Client: Which surface of the target does this nanobody cover?

Consultant: The target is an ASCH domain-containing protein from the Terrabacteria group, and the binder lies across several of its strands, the neighbouring loops and the edge of a helix. These outcomes, like the structures behind them, come from computation and not from experiment.

Client: The target sequence is MVAINFKAQFADAVASGKKRQTIRKRSKKTPSPGQTLQLYTGQRTKSSRLLKEMTCLTVQDVVITDDSLIDELVLTLDGKRSLFTEARAIALADGFDSLASMRDFFKDLYGLPFEGVLIRW

The starting binder is QVQLQESGGGLVQAGGSLRLSCAASAASIDDYVMGWYRQAPGKERAAAAAALPNGTTFAADSVKGRFTISRDNAKNTVYLQMNSLKPEDTAVYYCAAFDLYRGLEYYWGQGTQVTVSS

Backbone model:
């Protein structure tokens, strides 16, 4: 059983089932397929709320880079480079408005290249 | 768009077995993750088992060792063998497909009812 916390702005999309994925840094708490996920908002606060209990479906390695030669974000899943349209679909599914907004988010918060996991349920 | 049709649901005694089938049409399942989800009364729909395009499978902890998913790409069909059924396995079972690499929507079947009596 693995707990995953979401910022309040994502809570409704997770609760409704519109958001079925998240991109996280790899850690000892990274779930495995088949494990129960407890999806929370406000965890470790007075406002903590369980949004859903779900089953982890897939965990893929993800690498996000900024390729200055082609002036676009490069997203790689399990070592396979995504096409631009595929990467854009992943960004939208993760709750970003565009590939550019996803790049800026990860660049500003973590720096690029970013290495982590794409967790889906 | 792939279209999915489940069959094989019904009423079964606790300890019994059922085999669900999911026939796919309008597209090949070759590149999709194929899954069986279930939704019990008052619960959220959650994955019970899945089969990746490369043949790798898994089952949720709650059904591990009892449920086995298989896929037959040549027949465009996915199966769920359910053994040692318990009353808590009572749910509507849905076949699902999604593409790991495209980030596209999940495609769902209509659902088939499984009822396990004590």
């Amino acid at each position: 059983m693995v707990a995953i916390n979401f910022k309040a702005q994502f809570a409704d999309a997770v609760a409704s089932g519109k958001k079925r994925q998240t991109i996280r840094k790899r850690s000892k708490k990274t779930p495995s397929p088949g494990q129960t996920l407890q999806l929370y908002t406000g965890q470790r606060t007075k406002s903590s709320r369980l949004l859903k209990e779900m089953t982890c479906l897939t965990v893929q390695d993800v690498v996000i880079t900024d390729d200055s030669l082609i002036d676009e974000l490069v997203l790689t899943l399990d070592g396979k480079r995504s096409l631009f349209t595929e990467a854009r679909a992943i960004a939208l599914a993760d709750g970003f408005d565009s590939l550019a907004s996803m790049r800026d988010f990860f660049k500003d918060l973590y720096g690029l290249p970013f290495e982590g996991v794409l967790i889906r349920w | 768009q792939v279209q999915l049709q489940e069959s094989g649901g019904g009423l079964v005694q606790a300890g019994g077995s059922l085999r669900l089938s999911c026939a796919a049409s309008a597209a090949s399942i070759d590149d999709y993750v194929m899954g069986w989800y279930r939704q019990a009364p008052g619960k959220e729909r959650a994955a019970a088992a899945a089969a990746l395009p490369n043949g790798t499978t898994f089952a949720a902890d709650s059904v591990k060792g009892r449920f086995t998913i298989s896929r037959d790409n040549a027949k465009n069909t996915v199966y769920l063998q359910m053994n040692s059924l318990k009353p808590e396995d009572t749910a509507v079972y849905y076949c699902a497909a999604f593409d790991l690499y495209r980030g596209l929507e999940y495609y769902w079947g209509q659902g088939t009812q499984v009822t396990v009596s004590s």

Where do they meet?

Consultant: Numbering runs sequentially along each chain, with no antibody scheme. In the binder's framework, E44 forms a salt bridge with target K52, A47 and A60 touch target T55, and D61 shares a backbone hydrogen bond with target G34. CDR2 contributes F58, and CDR3 contributes F98, L100, Y101, R102 and Y106. Each variant builds on the best so far, the working design.

Client: If you tried L100Y in CDR3, what would you anticipate for binding?

Consultant: Essentially no predicted change, so the working design stands. Leucine lies against target T58 and Q60, with a backbone hydrogen bond to target R120. Tyrosine keeps both neighbours, shifts that bond to Q60 and adds one to target D78. Binder Y101 loses target L77, which may cancel the gain.

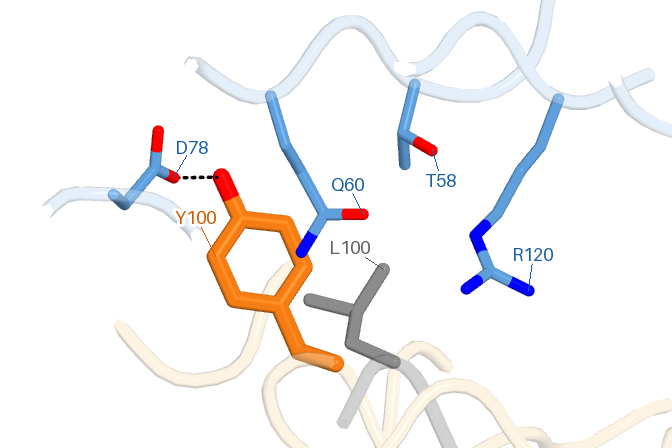
L100Y beside target T58, Q60, D78 and R120, with the old side chain gray, the new one orange and target residues blue. The close-ups each come from a single predicted structure, whose polar contacts are dashed; the text counts only contacts that most of the models share.

Client: Is binding preserved with F58L in CDR2?

Consultant: No, it's predicted to fall, and we keep phenylalanine. Its ring covers target P33, G34 and L57. The variant can't be placed reliably, but leucine plausibly lacks the broad, flat face that this patch suits.

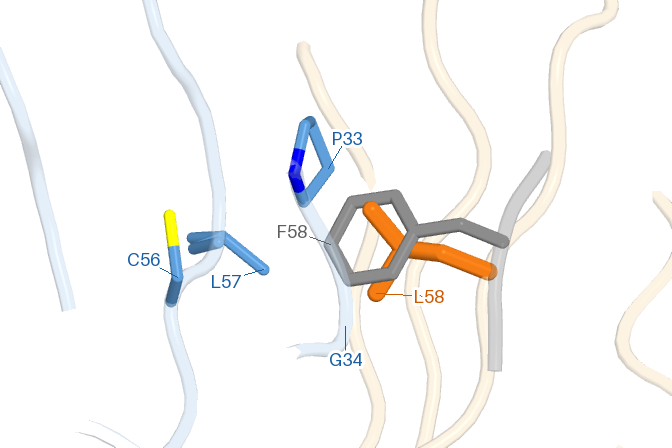
F58L near target P33, G34, C56 and L57.

Client: Do L100I and Y101F together hurt binding?

Consultant: Yes, the prediction is worse, and neither stays. Binder Y101 rests against target L77 and K80. The pair removes its hydroxyl and puts a branch next to the backbone at 100, which hydrogen-bonds to target R120. The new arrangement is uncertain, and either edit could be responsible.

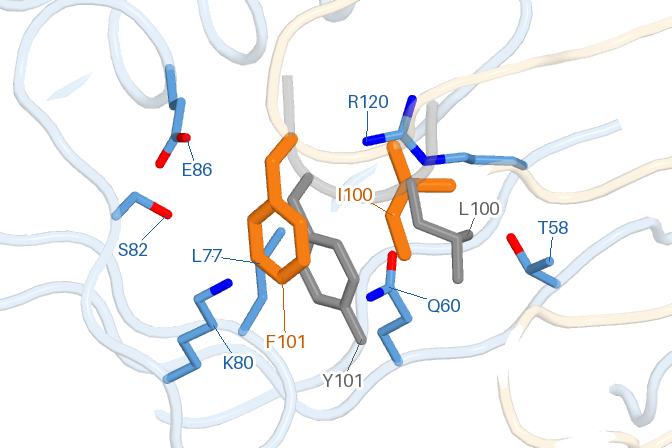
L100I and Y101F with target T58, Q60, L77, K80, E86 and R120.

Client: What would you expect from Y101I with Y106W?

Consultant: A predicted decline, so both are dropped. Binder Y106 touches target R20 and L57 and hydrogen-bonds to the backbone of target W121. Tryptophan is bulkier, while isoleucine at 101 takes a ring away from target L77 and K80. No dependable model shows which matters.

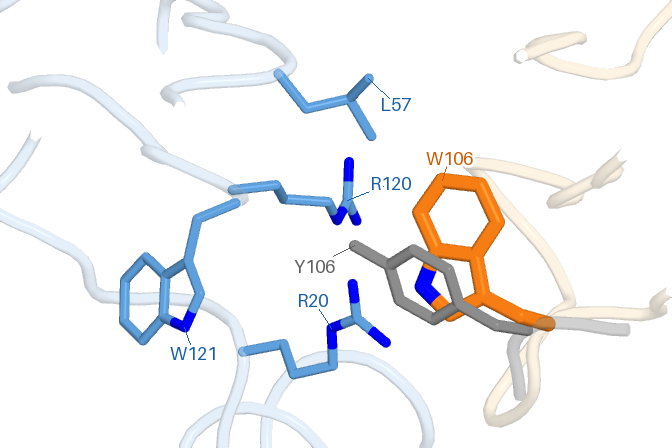
Y106W near target R20, L57, R120 and W121.

Client: Does binding survive Y106H alone?

Consultant: It's reduced in the prediction, so tyrosine stays. Histidine is shorter and more polar, and may serve less well against target R20 and L57. That is an inference, since the variant's position on the target is unresolved.

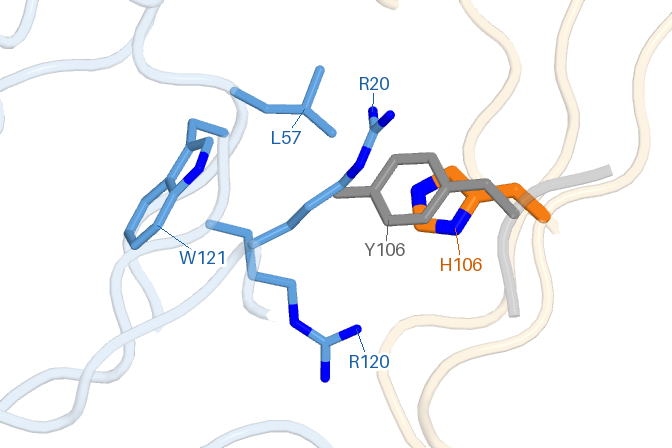
Y106H near target R20, L57, R120 and W121.

Client: Is there any harm in A59Q with Y101N?

Consultant: No, predicted binding is essentially unchanged, and the working design stands. CDR2 position 59 only grazes target G34 either way. Asparagine at 101 merely brushes target L77, K80, E86 and I90, and binder Y106 loses its bond to target W121. The contacts don't explain why this costs so little.

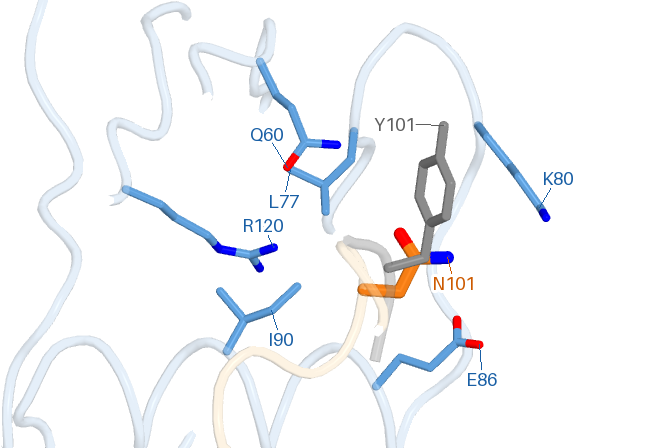
Y101N with target Q60, L77, K80, E86, I90 and R120.

Client: What do you anticipate for D99K in CDR3?

Consultant: About the same computed binding, so it isn't adopted. Aspartate hardly reaches target R120, while the lysine variant makes a backbone hydrogen bond to it. Neither charge has a clear partner, which may be why the reversal matters little.

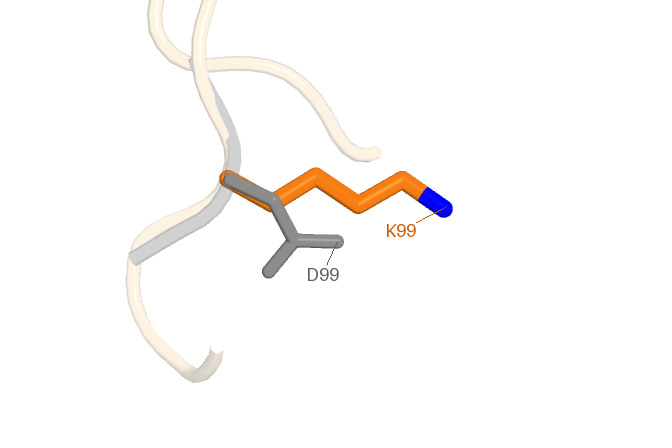
D99K, with no target residue close enough to be drawn.

Client: Is binding preserved under L100I with R102G?

Consultant: No, it's predicted to weaken, and both are dropped. Glycine removes the arginine that lies against target E86 and loosens CDR3, while isoleucine reshapes the residue beside target T58 and Q60. The modelled placement is too doubtful to separate them.

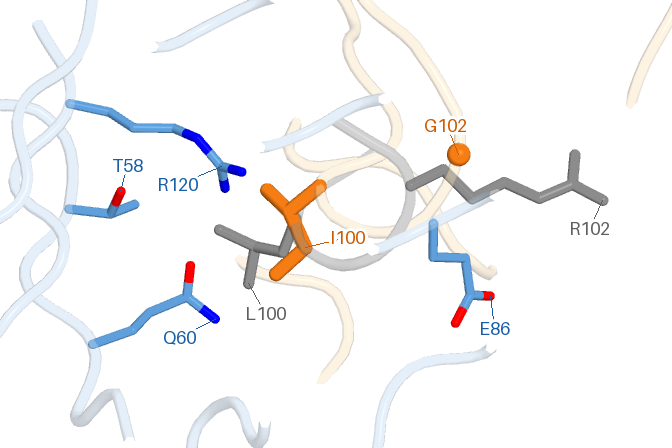
L100I and R102G near target T58, Q60, E86 and R120.

Client: Does G103P in CDR3 hurt?

Consultant: No, it's predicted to help, and it enters the working design. Glycine only skims target I90, A93 and R120. Proline settles against A89, I90 and A93, a nonpolar face of the target helix, and probably stiffens the loop too. Binder Y101 gains contact with target S82 and E86 and a hydrogen bond to the backbone of target L77. That appears to outweigh the losses: binder L100 leaves target T58, R102 leaves target E86, and Y106 no longer bonds to target W121.

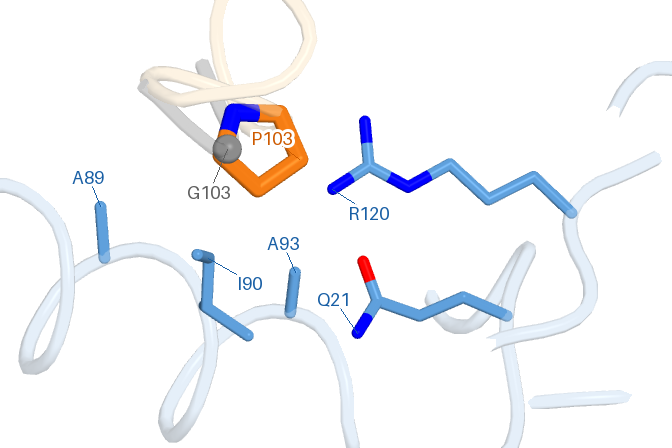
G103P with target Q21, A89, I90, A93 and R120.

Client: What would you expect from I29L with Y106I?

Consultant: A predicted improvement, and both are carried forward. Position 29, in CDR1, has no lasting target contact before or after. Tyrosine at 106 still leans on target R20, whereas isoleucine scarcely reaches it. The contacts don't account for the gain, and neither edit can take the credit alone.

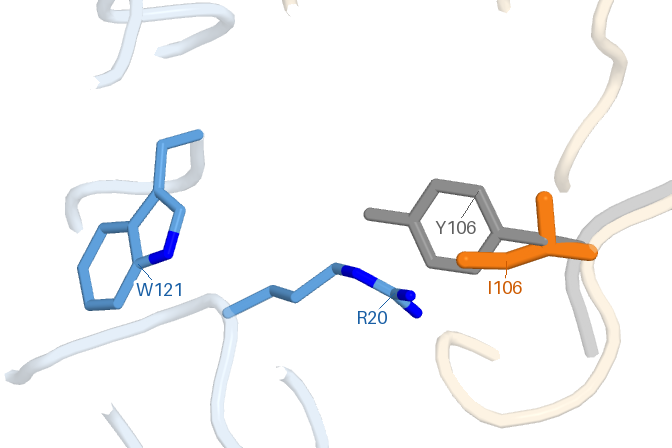
Y106I near target R20 and W121.

Client: Does binding hold up with P103H?

Consultant: No, the prediction is weaker, so proline stays. Histidine keeps target I90 and hydrogen-bonds to target R120, but gives up target A89 and A93. Binder Y101 also loses its bond to target L77. The new polar contact seems a poor trade for a compact fit on the helix.

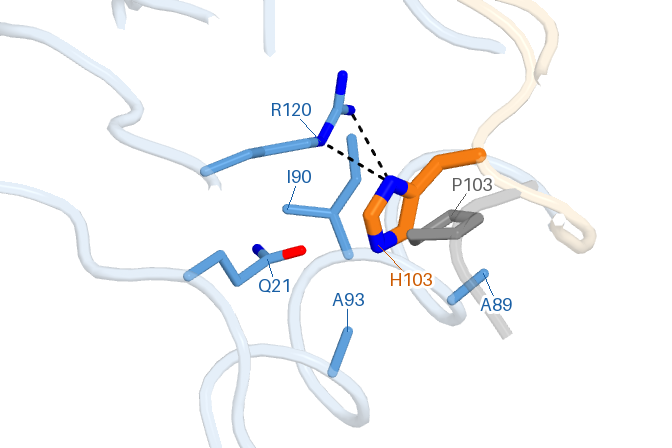
P103H with target Q21, A89, I90, A93 and R120.

Client: Do F58Y and L100I together do damage?

Consultant: Yes, a large predicted loss, and neither is kept. Tyrosine adds a hydroxyl to the ring over target P33, G34 and L57, and isoleucine alters the residue against target Q60 and R120. No trustworthy complex emerges. Each variant containing L100I has fared worse, but always with a second edit, so it is only a suspect.

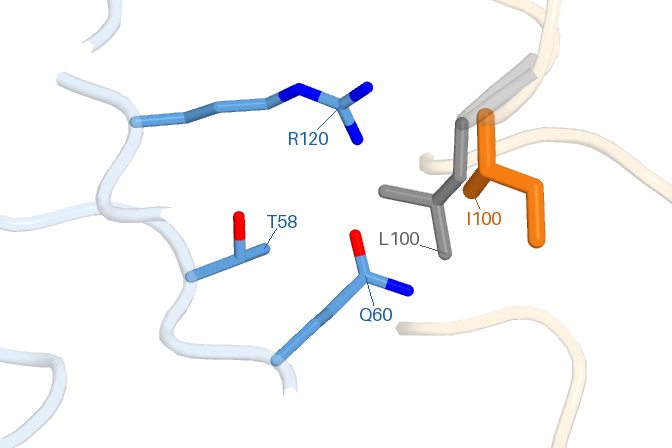
L100I near target T58, Q60 and R120.

Client: What would you anticipate from going back with P103G?

Consultant: A steep predicted decline, so we keep proline. Glycine abandons target A89, I90 and A93 and just brushes target R120. Binder R102 regains target E86, but Y101 loses E86 and its bond to target L77. Proline probably both covers the helix and positions its neighbours.

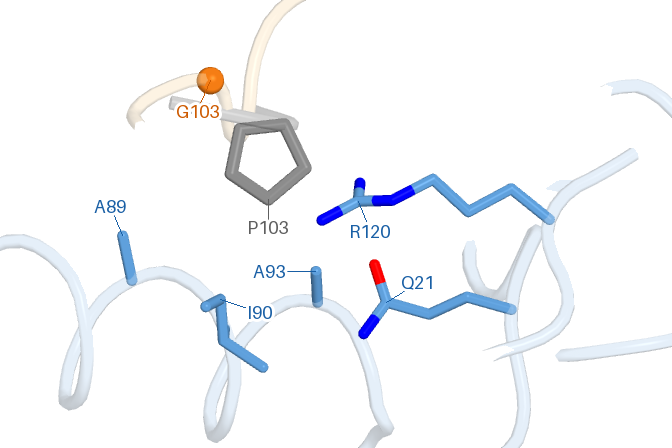
P103G with target Q21, A89, I90, A93 and R120.

Client: Is binding preserved with D99H?

Consultant: Preserved and improved, by prediction, so it joins the working design. Position 99 goes from grazing target R120 to making a backbone hydrogen bond with it. Binder L100 moves its own backbone bond from R120 to target Q60, R102 returns to target E86, and D61 trades its bond with target G34 for one with target T36. Lysine reached R120 too, without benefit in an earlier design, so the wider rearrangement may matter more than that bond.

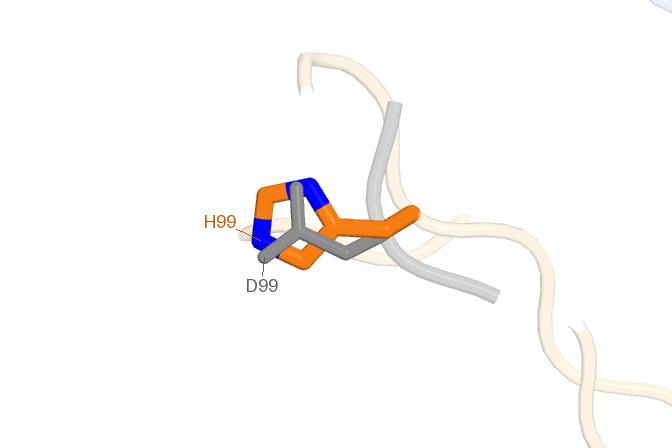
D99H, with no target residue near enough to be drawn.

Client: Does R102Y hurt?

Consultant: Yes, badly in the prediction, so arginine stays. It now forms a salt bridge with target E86. Tyrosine spreads over target T85, E86 and A89 but offers no positive charge, and the backbone bonds from binder H99 and L100 to the target disappear. Broader contact apparently can't replace the charge pair.

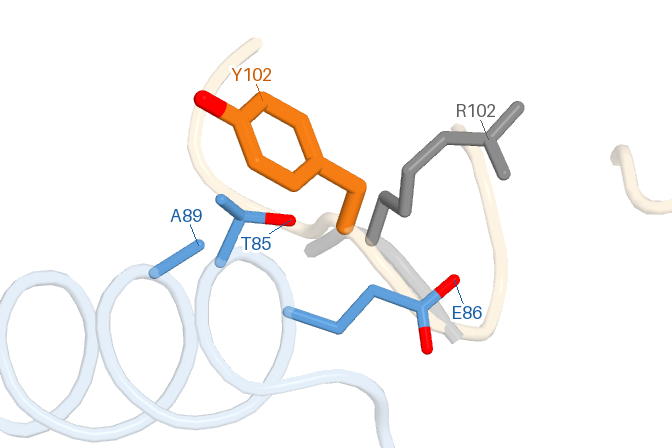
R102Y beside target T85, E86 and A89.

Client: What would you expect from P103G now that H99 is present?

Consultant: A large predicted drop, and the working design stands. Proline's contact with target I90 and A93 gives way to glancing contact with target Q21 and R120. Binder D31 gains a salt bridge with target K80, which seemingly can't make up for leaving the helix.

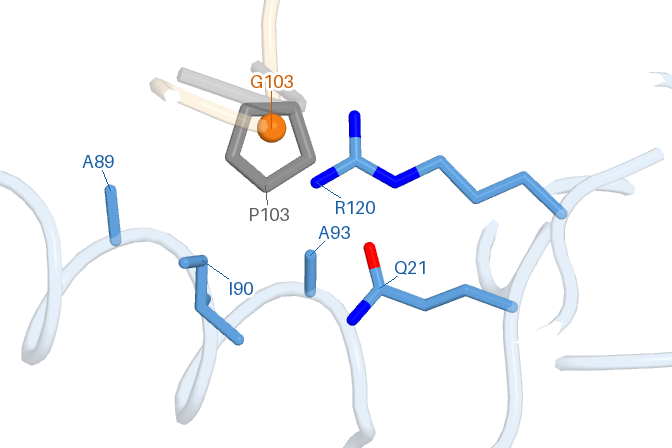
P103G near target Q21, A89, I90, A93 and R120.

Client: Is binding maintained with L52I in CDR2?

Consultant: Yes, essentially, in the prediction, though the edit isn't adopted. Leucine only skims target L57, and isoleucine makes no lasting contact, so there is probably little to lose at this edge.

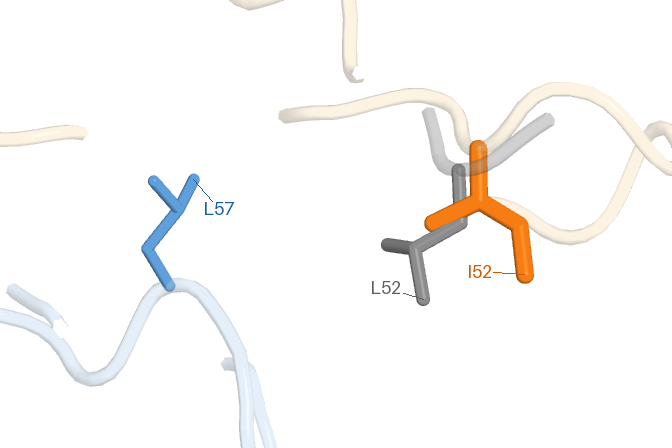
L52I near target L57.

Client: Does T56I with R102Y cost any binding?

Consultant: Yes, a great deal by prediction, and both are dropped. CDR2 position 56 stays clear of the target either way. Tyrosine hydrogen-bonds to target T85, but the salt bridge with target E86 is gone, as is binder H99's bond to target R120. R102Y alone does similar damage, making it the likely cause.

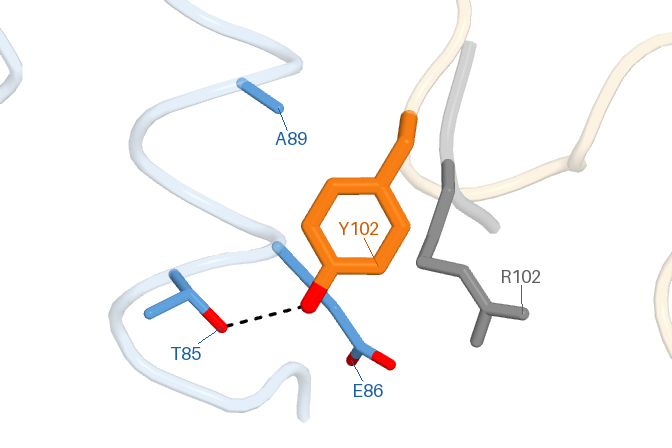
R102Y with target T85, E86 and A89.

Client: What do you anticipate for P103Q?

Consultant: A predicted decline, so proline remains. Like histidine, glutamine touches target I90 and hydrogen-bonds to target R120 but loses target A93. Binder D61 also loses its bond to target T36. A longer, polar side chain seems less suited to this nonpolar spot.

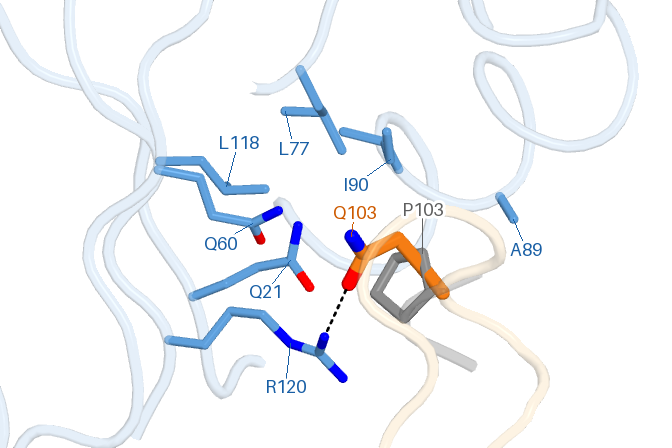
P103Q with target Q21, A89, I90 and R120.

Client: Which design comes out best overall?

Consultant: The one carrying I29L, D99H, G103P and Y106I. It is predicted to bind far better than the start, with a confidently modelled interface.

Its sequence is QVQLQESGGGLVQAGGSLRLSCAASAASLDDYVMGWYRQAPGKERAAAAAALPNGTTFAADSVKGRFTISRDNAKNTVYLQMNSLKPEDTAVYYCAAFHLYRPLEIYWGQGTQVTVSS

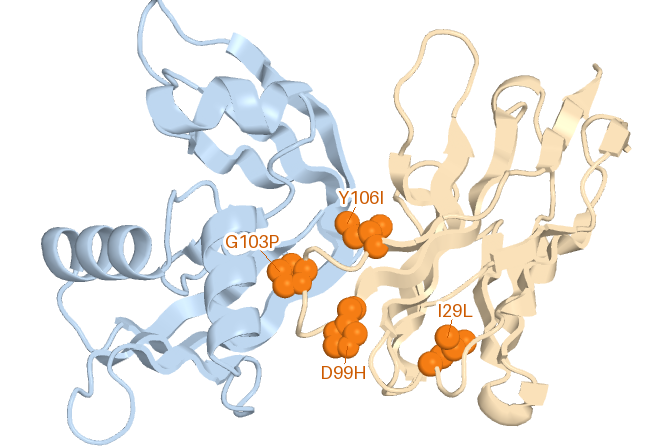
The final complex, with the target pale blue, the binder pale orange and side chains that differ from the start as orange spheres.

Client: So what does this target want from a binder?

Consultant: The predictions favor a CDR3 fitted to the target helix: a compact, rigid, nonpolar proline at 103 against target I90 and A93, and a positive arginine at 102 paired with target E86. Binder L104 covers target A89 and Y101 rests on target L77 and K80, while H99 and L100 offer backbone hydrogen bonds to target R120 and Q60.

On the strand side, they favor phenylalanine at 58 over target P33, G34 and L57, with binder V33 and F98 also around L57. Framework E44, A47 and D61 meet target K52, T55 and T36, though no variant tests them.

They disfavor glycine, histidine or glutamine at 103, tyrosine at 102, leucine at 58 and, in the starting design, histidine at 106. Isoleucine at 100 deserves caution too. Above all, they argue against giving up the nonpolar fit or the salt bridge on the helix for an extra hydrogen bond.